Redesigning a minibinder against a DUF2325 domain

The target is a DUF2325 domain-containing protein from Nitrosomonadaceae.

Target sequence: MTALIVGGDYTQTLKRELLAYGLRRVEHWDGRQPRFAKRPIPNSARLVVILYDFVSHSVANALKQQANKNGVPLVFCRGSTHELRRKLESMELSRLPCHRLR

The site is largely made of loops. Its hydrophobic residues include Y21, L23, P73, L88, M91 and L93, with charged R46, E89 and E92 nearby. The 67-residue binder meets it mainly through helix 2, with some help from helix 3.

Starting binder: SVTLAEARRVLREVRAGPPGDPKARFRLKLVYVDLLRQGSSSAAHQRLLREIAEALRESREARRRAQ

The structures and binding effects described here may be plausible, but all are computed and none measured. Each variant is made from the best design so far and compared with it.

Variant 1. F26->Y changes a helix 2 ring that lies against target Y21, L23, L88 and M91. The interface is predicted to become much weaker. No reliable binding arrangement emerges, perhaps because this hydrophobic patch cannot accommodate the added hydroxyl.

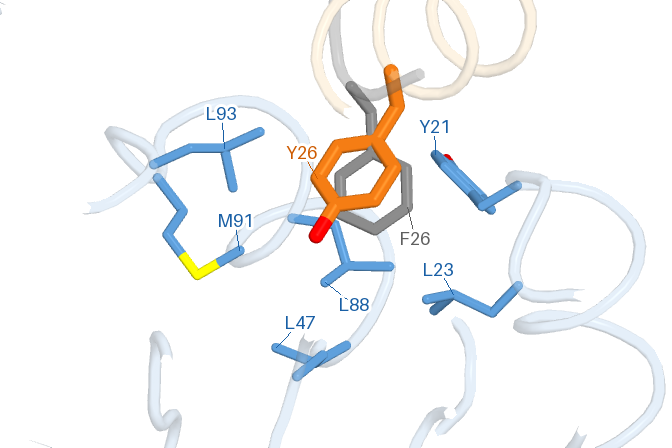
F26->Y beside target Y21, L23, L88 and M91, with the old side chain gray, the new one orange and target residues blue. Each close-up shows one of several predicted models, with close polar atoms joined by dashes; a bond that most other predictions lack is treated as absent in the text.

Variant 2. L36->R in helix 2 and E54->H in helix 3 replace residues with no lasting target contact. The modelled complex binds more tightly, and both replacements are kept. R36 hydrogen-bonds to the backbone of target G71, while H54 makes no consistent contact. Arginine's reach may help, but neither replacement is tested alone.

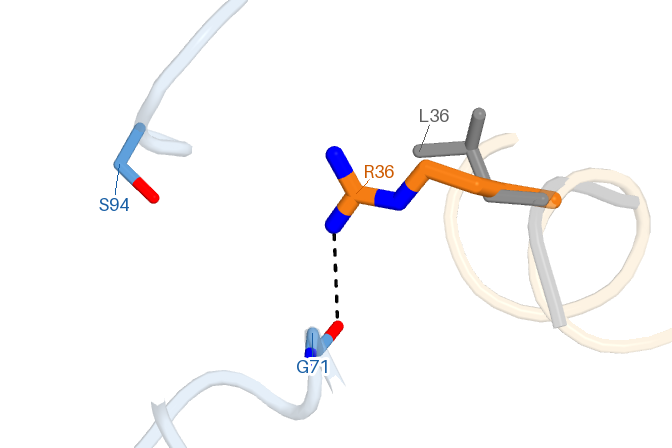
L36->R near target G71 and S94.

Variant 3. K29->R and Y32->H both fall in helix 2. K29 touches target M91 and L93 and hydrogen-bonds to the M91 backbone; Y32 rests against target L93 and L96. Predicted binding drops sharply. R29 keeps the packing without the hydrogen bond, H32 disengages, and binder R36 loses its bond. The smaller, more polar histidine may cover the leucines poorly, though either replacement could be responsible.

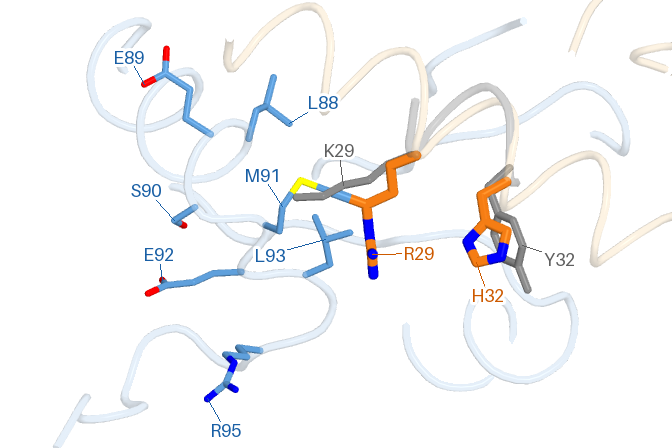
K29->R and Y32->H near target M91, E92 and L93.

Variant 4. D34->E lengthens a helix 2 acid that touches target M1 and forms a salt bridge with target R46. This is expected to yield a far looser binder. The bridge survives, but both this position and binder V2 lose contact with M1. The shorter acid may fit better, although these small changes hardly explain so large a loss.

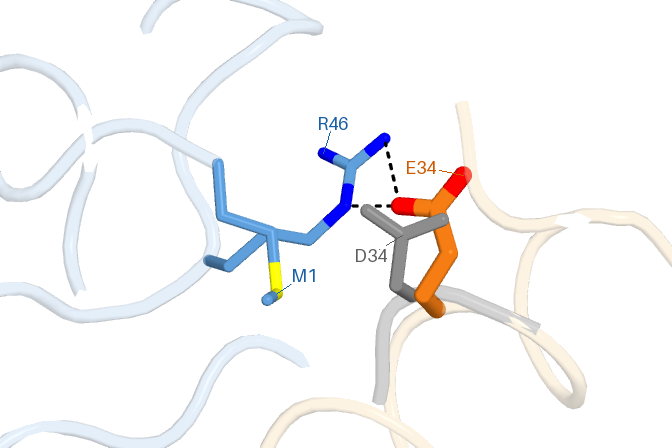
D34->E beside target M1 and R46.

Variant 5. K29->T and D34->E alter the lysine bonded to target M91 and the aspartate paired with target R46. The complex shows severely impaired computed binding. The binder repositions and T29 only grazes target M91 and L96, while E34 still pairs with R46. Since D34->E is costly alone, threonine's share is unclear.

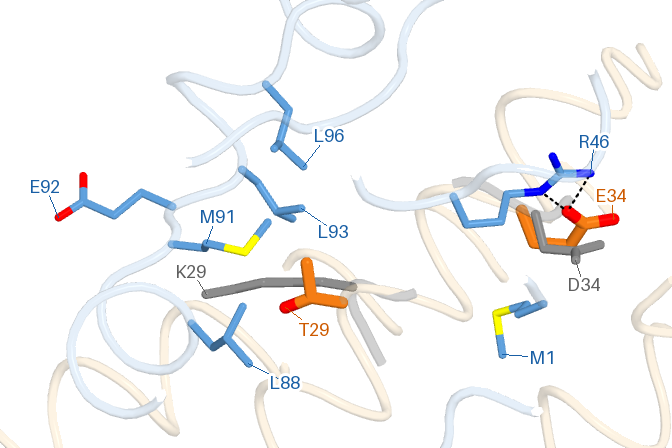
K29->T and D34->E with target M1, R46, M91 and L96.

Variant 6. K29->L removes the same lysine, and V33->Y enlarges a helix 2 residue touching target R46, P73 and L93. The interface is predicted to become stronger, and both replacements carry forward. L29 keeps the contacts with target M91 and L93, while Y33 lies on P73 and hydrogen-bonds to the backbone of E92 and S94.  The binder settles differently: its R25 bonds to the M91 backbone and its R63 pairs with target E89, though R36 releases G71. Hydrophobic packing and new backbone bonds plausibly work together.

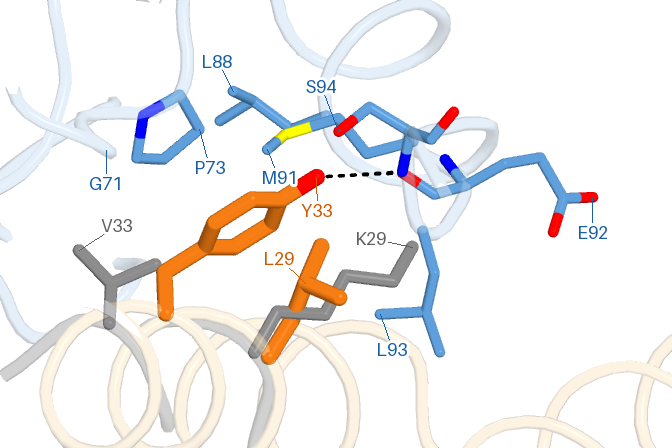
K29->L and V33->Y among target P73, M91, E92, L93 and S94.

Variant 7. F26->M and D34->P replace the ring in the hydrophobic patch, which now also reaches target L47, and the partner of target R46. The variant is predicted to bind far less tightly. It finds no dependable placement. Methionine lacks the flat ring, while proline removes the charge and may disrupt helix 2.

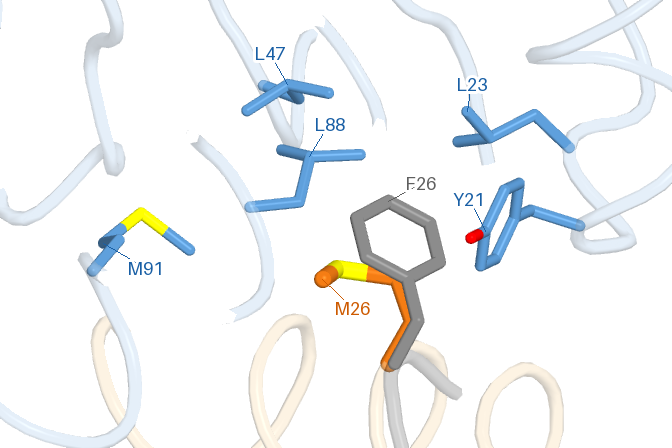
F26->M near target Y21, L23, L47, L88 and M91.

Variant 8. L30->F enlarges a helix 2 residue touching target M1 and L23, and Y33->R replaces the tyrosine bonded to target E92 and S94. Binding falls steeply in the model. F30 reaches target M1, R46, P73 and M91, and R33 bonds to the G71 backbone instead. Binder R37 loses a backbone bond to target N43. The new contacts apparently cannot make up for those lost.

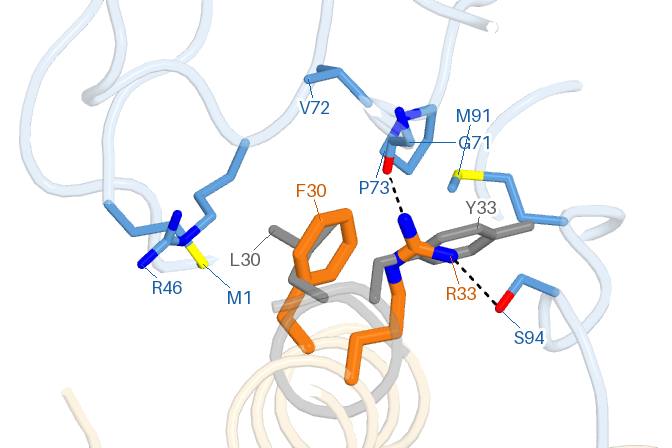
L30->F and Y33->R near target M1, R46, G71, P73 and M91.

Variant 9. L29->W and Y33->Q change the leucine against target M91 and L93 and the tyrosine over target P73. The predicted result is a looser binder. The binder moves, with W29 spreading over target P73, M91, E92 and R95, while Q33 touches P73 without tyrosine's hydrogen bonds. Added bulk and lost bonds may both contribute.

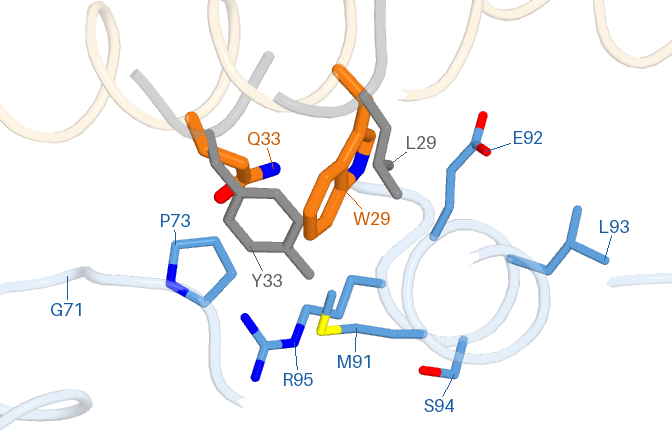
L29->W and Y33->Q around target P73, M91, E92 and R95.

Variant 10. R50->S shortens a helix 3 residue that makes no regular target contact. Computed binding is essentially unchanged, and the replacement is not kept. Serine makes no regular contact either, suggesting that this position lies outside the interface.

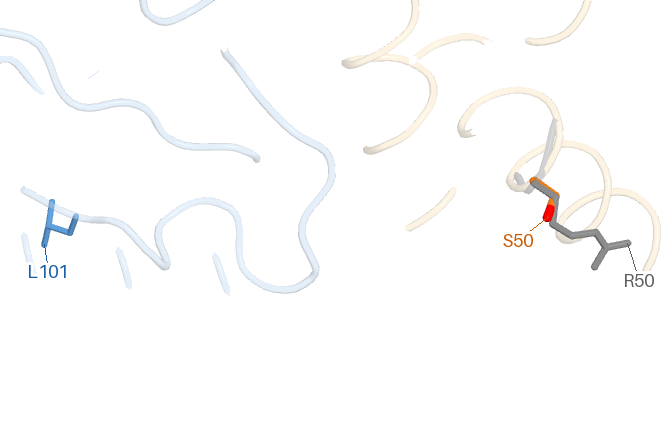
R50->S with target L101.

Variant 11. Y33->W alone changes the ring that covers target P73 and bonds to the E92 and S94 backbone. The interface is expected to become weaker. W33 touches target P73 and M91 but forms neither bond. This suggests that tyrosine's well-placed hydroxyl matters more than ring size.

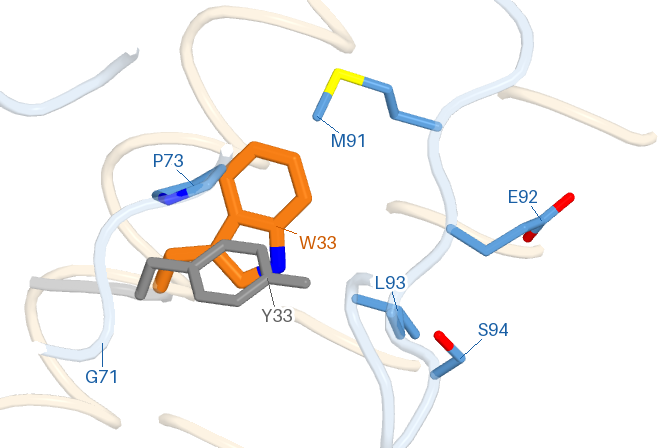
Y33->W beside target P73, M91, E92 and S94.

Variant 12. R25->L removes a helix 2 hydrogen bond to the target M91 backbone, and Y33->V returns the tyrosine over target P73 to valine. The modelled complex binds less tightly. L25 disengages, V33 retains only P73, and binder R63 loses its salt bridge with target E89. Neither new side chain can hydrogen-bond, a likely reason for the decline.

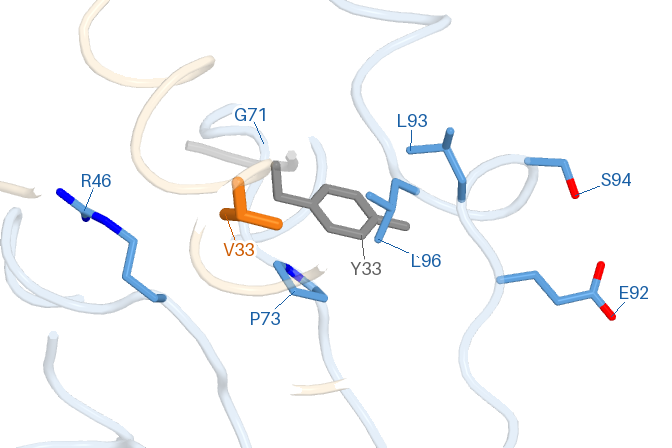
Y33->V near target P73, E92 and S94.

Variant 13. Y32->W enlarges the ring resting against target L93. Predicted binding rises, and this becomes the best design so far. W32 still touches L93, binder Y33 gains packing against target S94, and binder L29 lets go of L93. The broader ring may cover that leucine better, though the contacts change little.

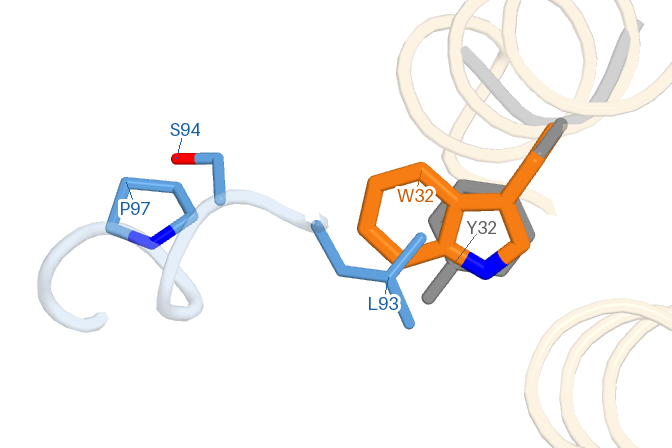
Y32->W beside target L93, S94 and P97.

Variant 14. R37->S replaces a helix 2 arginine that bonds to the target N43 backbone and touches G71, close to the like charge of target R46. R57->P alters a helix 3 residue that brushes target L93. The pair is predicted to yield a looser binder. S37 hydrogen-bonds to R46 and keeps G71, but the N43 bond and binder R63's salt bridge disappear. P57 makes no stable contact and may distort its helix, masking any benefit from relieved repulsion.

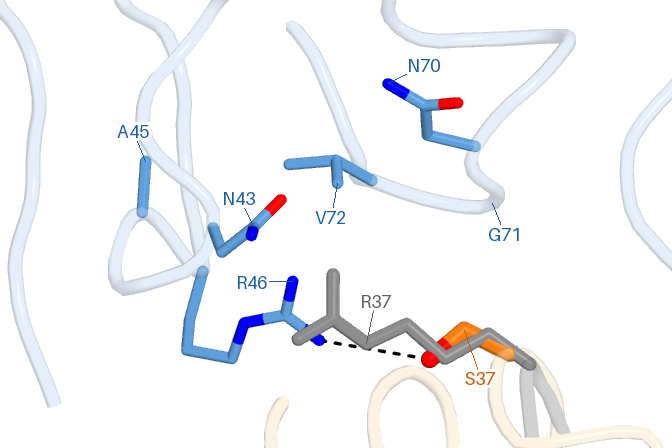
R37->S near target N43, R46 and G71.

Variant 15. R60->V replaces a helix 3 arginine bonded to the target E89 backbone. The complex shows impaired binding in the model. V60 disengages, while binder R25 and Y33 lose their bonds to target M91 and S94, respectively. The long arginine probably steadies the wider interface.

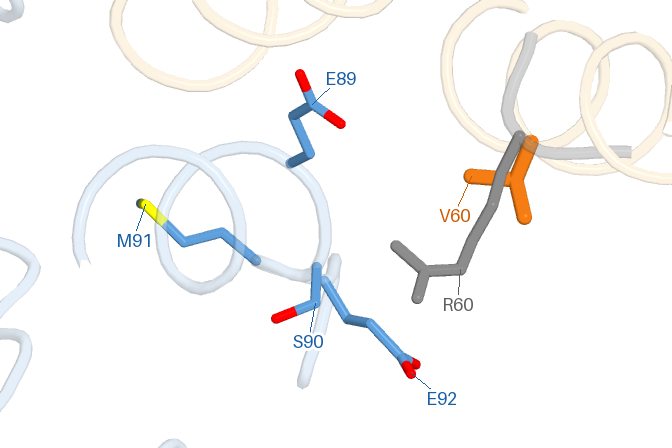
R60->V near target E89, S90, M91 and E92.

Variant 16. S1->Q changes the binder's first residue, which skims target R46, and R36->I replaces an arginine in light contact with target S94 through P97. The interface is predicted to become weaker. Q1 remains marginal, and I36 settles against target L96. These contacts do not explain the loss.

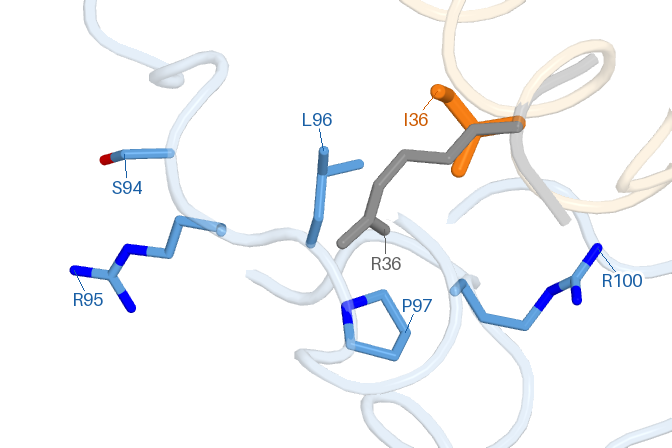
R36->I beside target S94, R95, L96 and P97.

Variant 17. W32->F and Y33->W exchange the rings against target L93 and P73. The variant is expected to bind less tightly. F32 still touches L93, while W33 again meets target P73 and M91 without the backbone bonds. Y33->W is unfavorable alone, so phenylalanine's effect remains uncertain.

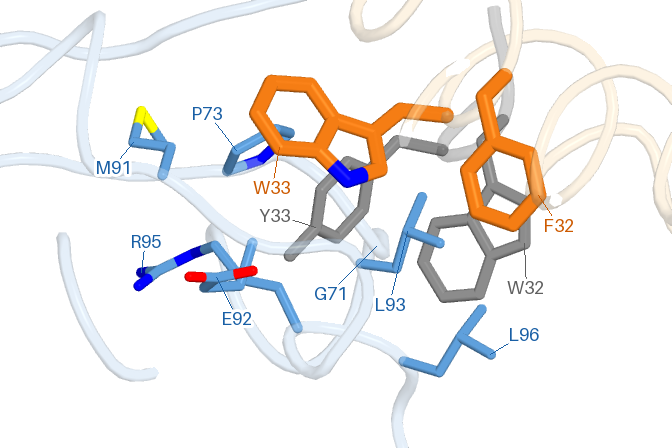
W32->F and Y33->W near target P73, M91, E92 and L93.

Variant 18. K23->V shortens a helix 2 residue touching target A20 and Y21, and L29->H replaces the leucine on target M91. Modelled binding drops greatly. V23 keeps only Y21. H29 touches target M91, E92 and L93, but binder Y33 loses its hold on target S94. A polar ring may disturb this loop, though the two effects are not separated.

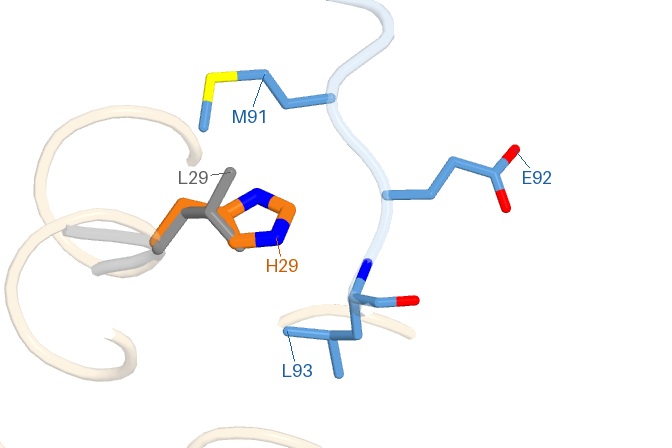
L29->H beside target M91, E92 and L93.

The best design overall is variant 13, which carries K29->L, Y32->W, V33->Y, L36->R and E54->H. It is predicted to bind far better than the start, with a confidently modelled interface.

Final binder: SVTLAEARRVLREVRAGPPGDPKARFRLLLVWYDLRRQGSSSAAHQRLLREIAHALRESREARRRAQ

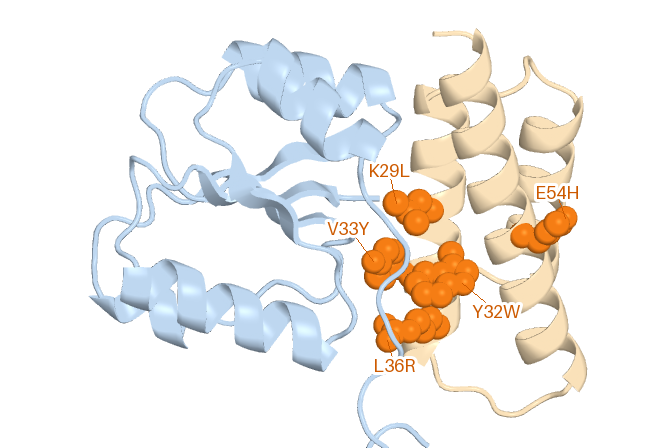
The final complex, with the target pale blue, the binder pale orange and side chains that differ from the start as orange spheres.

The predictions favor a hydrophobic face on binder helix 2: phenylalanine at 26 against target Y21, L23, L47, L88 and M91, and tryptophan at 32 on target L93. Leucines at 29 and 30 complete this face, though neither position is tested alone. Tyrosine suits position 33, where it covers target P73 and bonds to the loop backbone at E92 and S94.

Around that face, the predictions favor the short acid D34 opposite target R46 and the long R60 reaching the target E89 backbone. Binder R25, R37 and R63 add polar contacts whose individual value is less certain. They disfavor a hydroxyl at 26, a longer acid at 34, tryptophan at 33 and valine at 60. Both proline-containing variants also lose predicted binding, as do several that gain new contacts while giving up existing hydrogen bonds.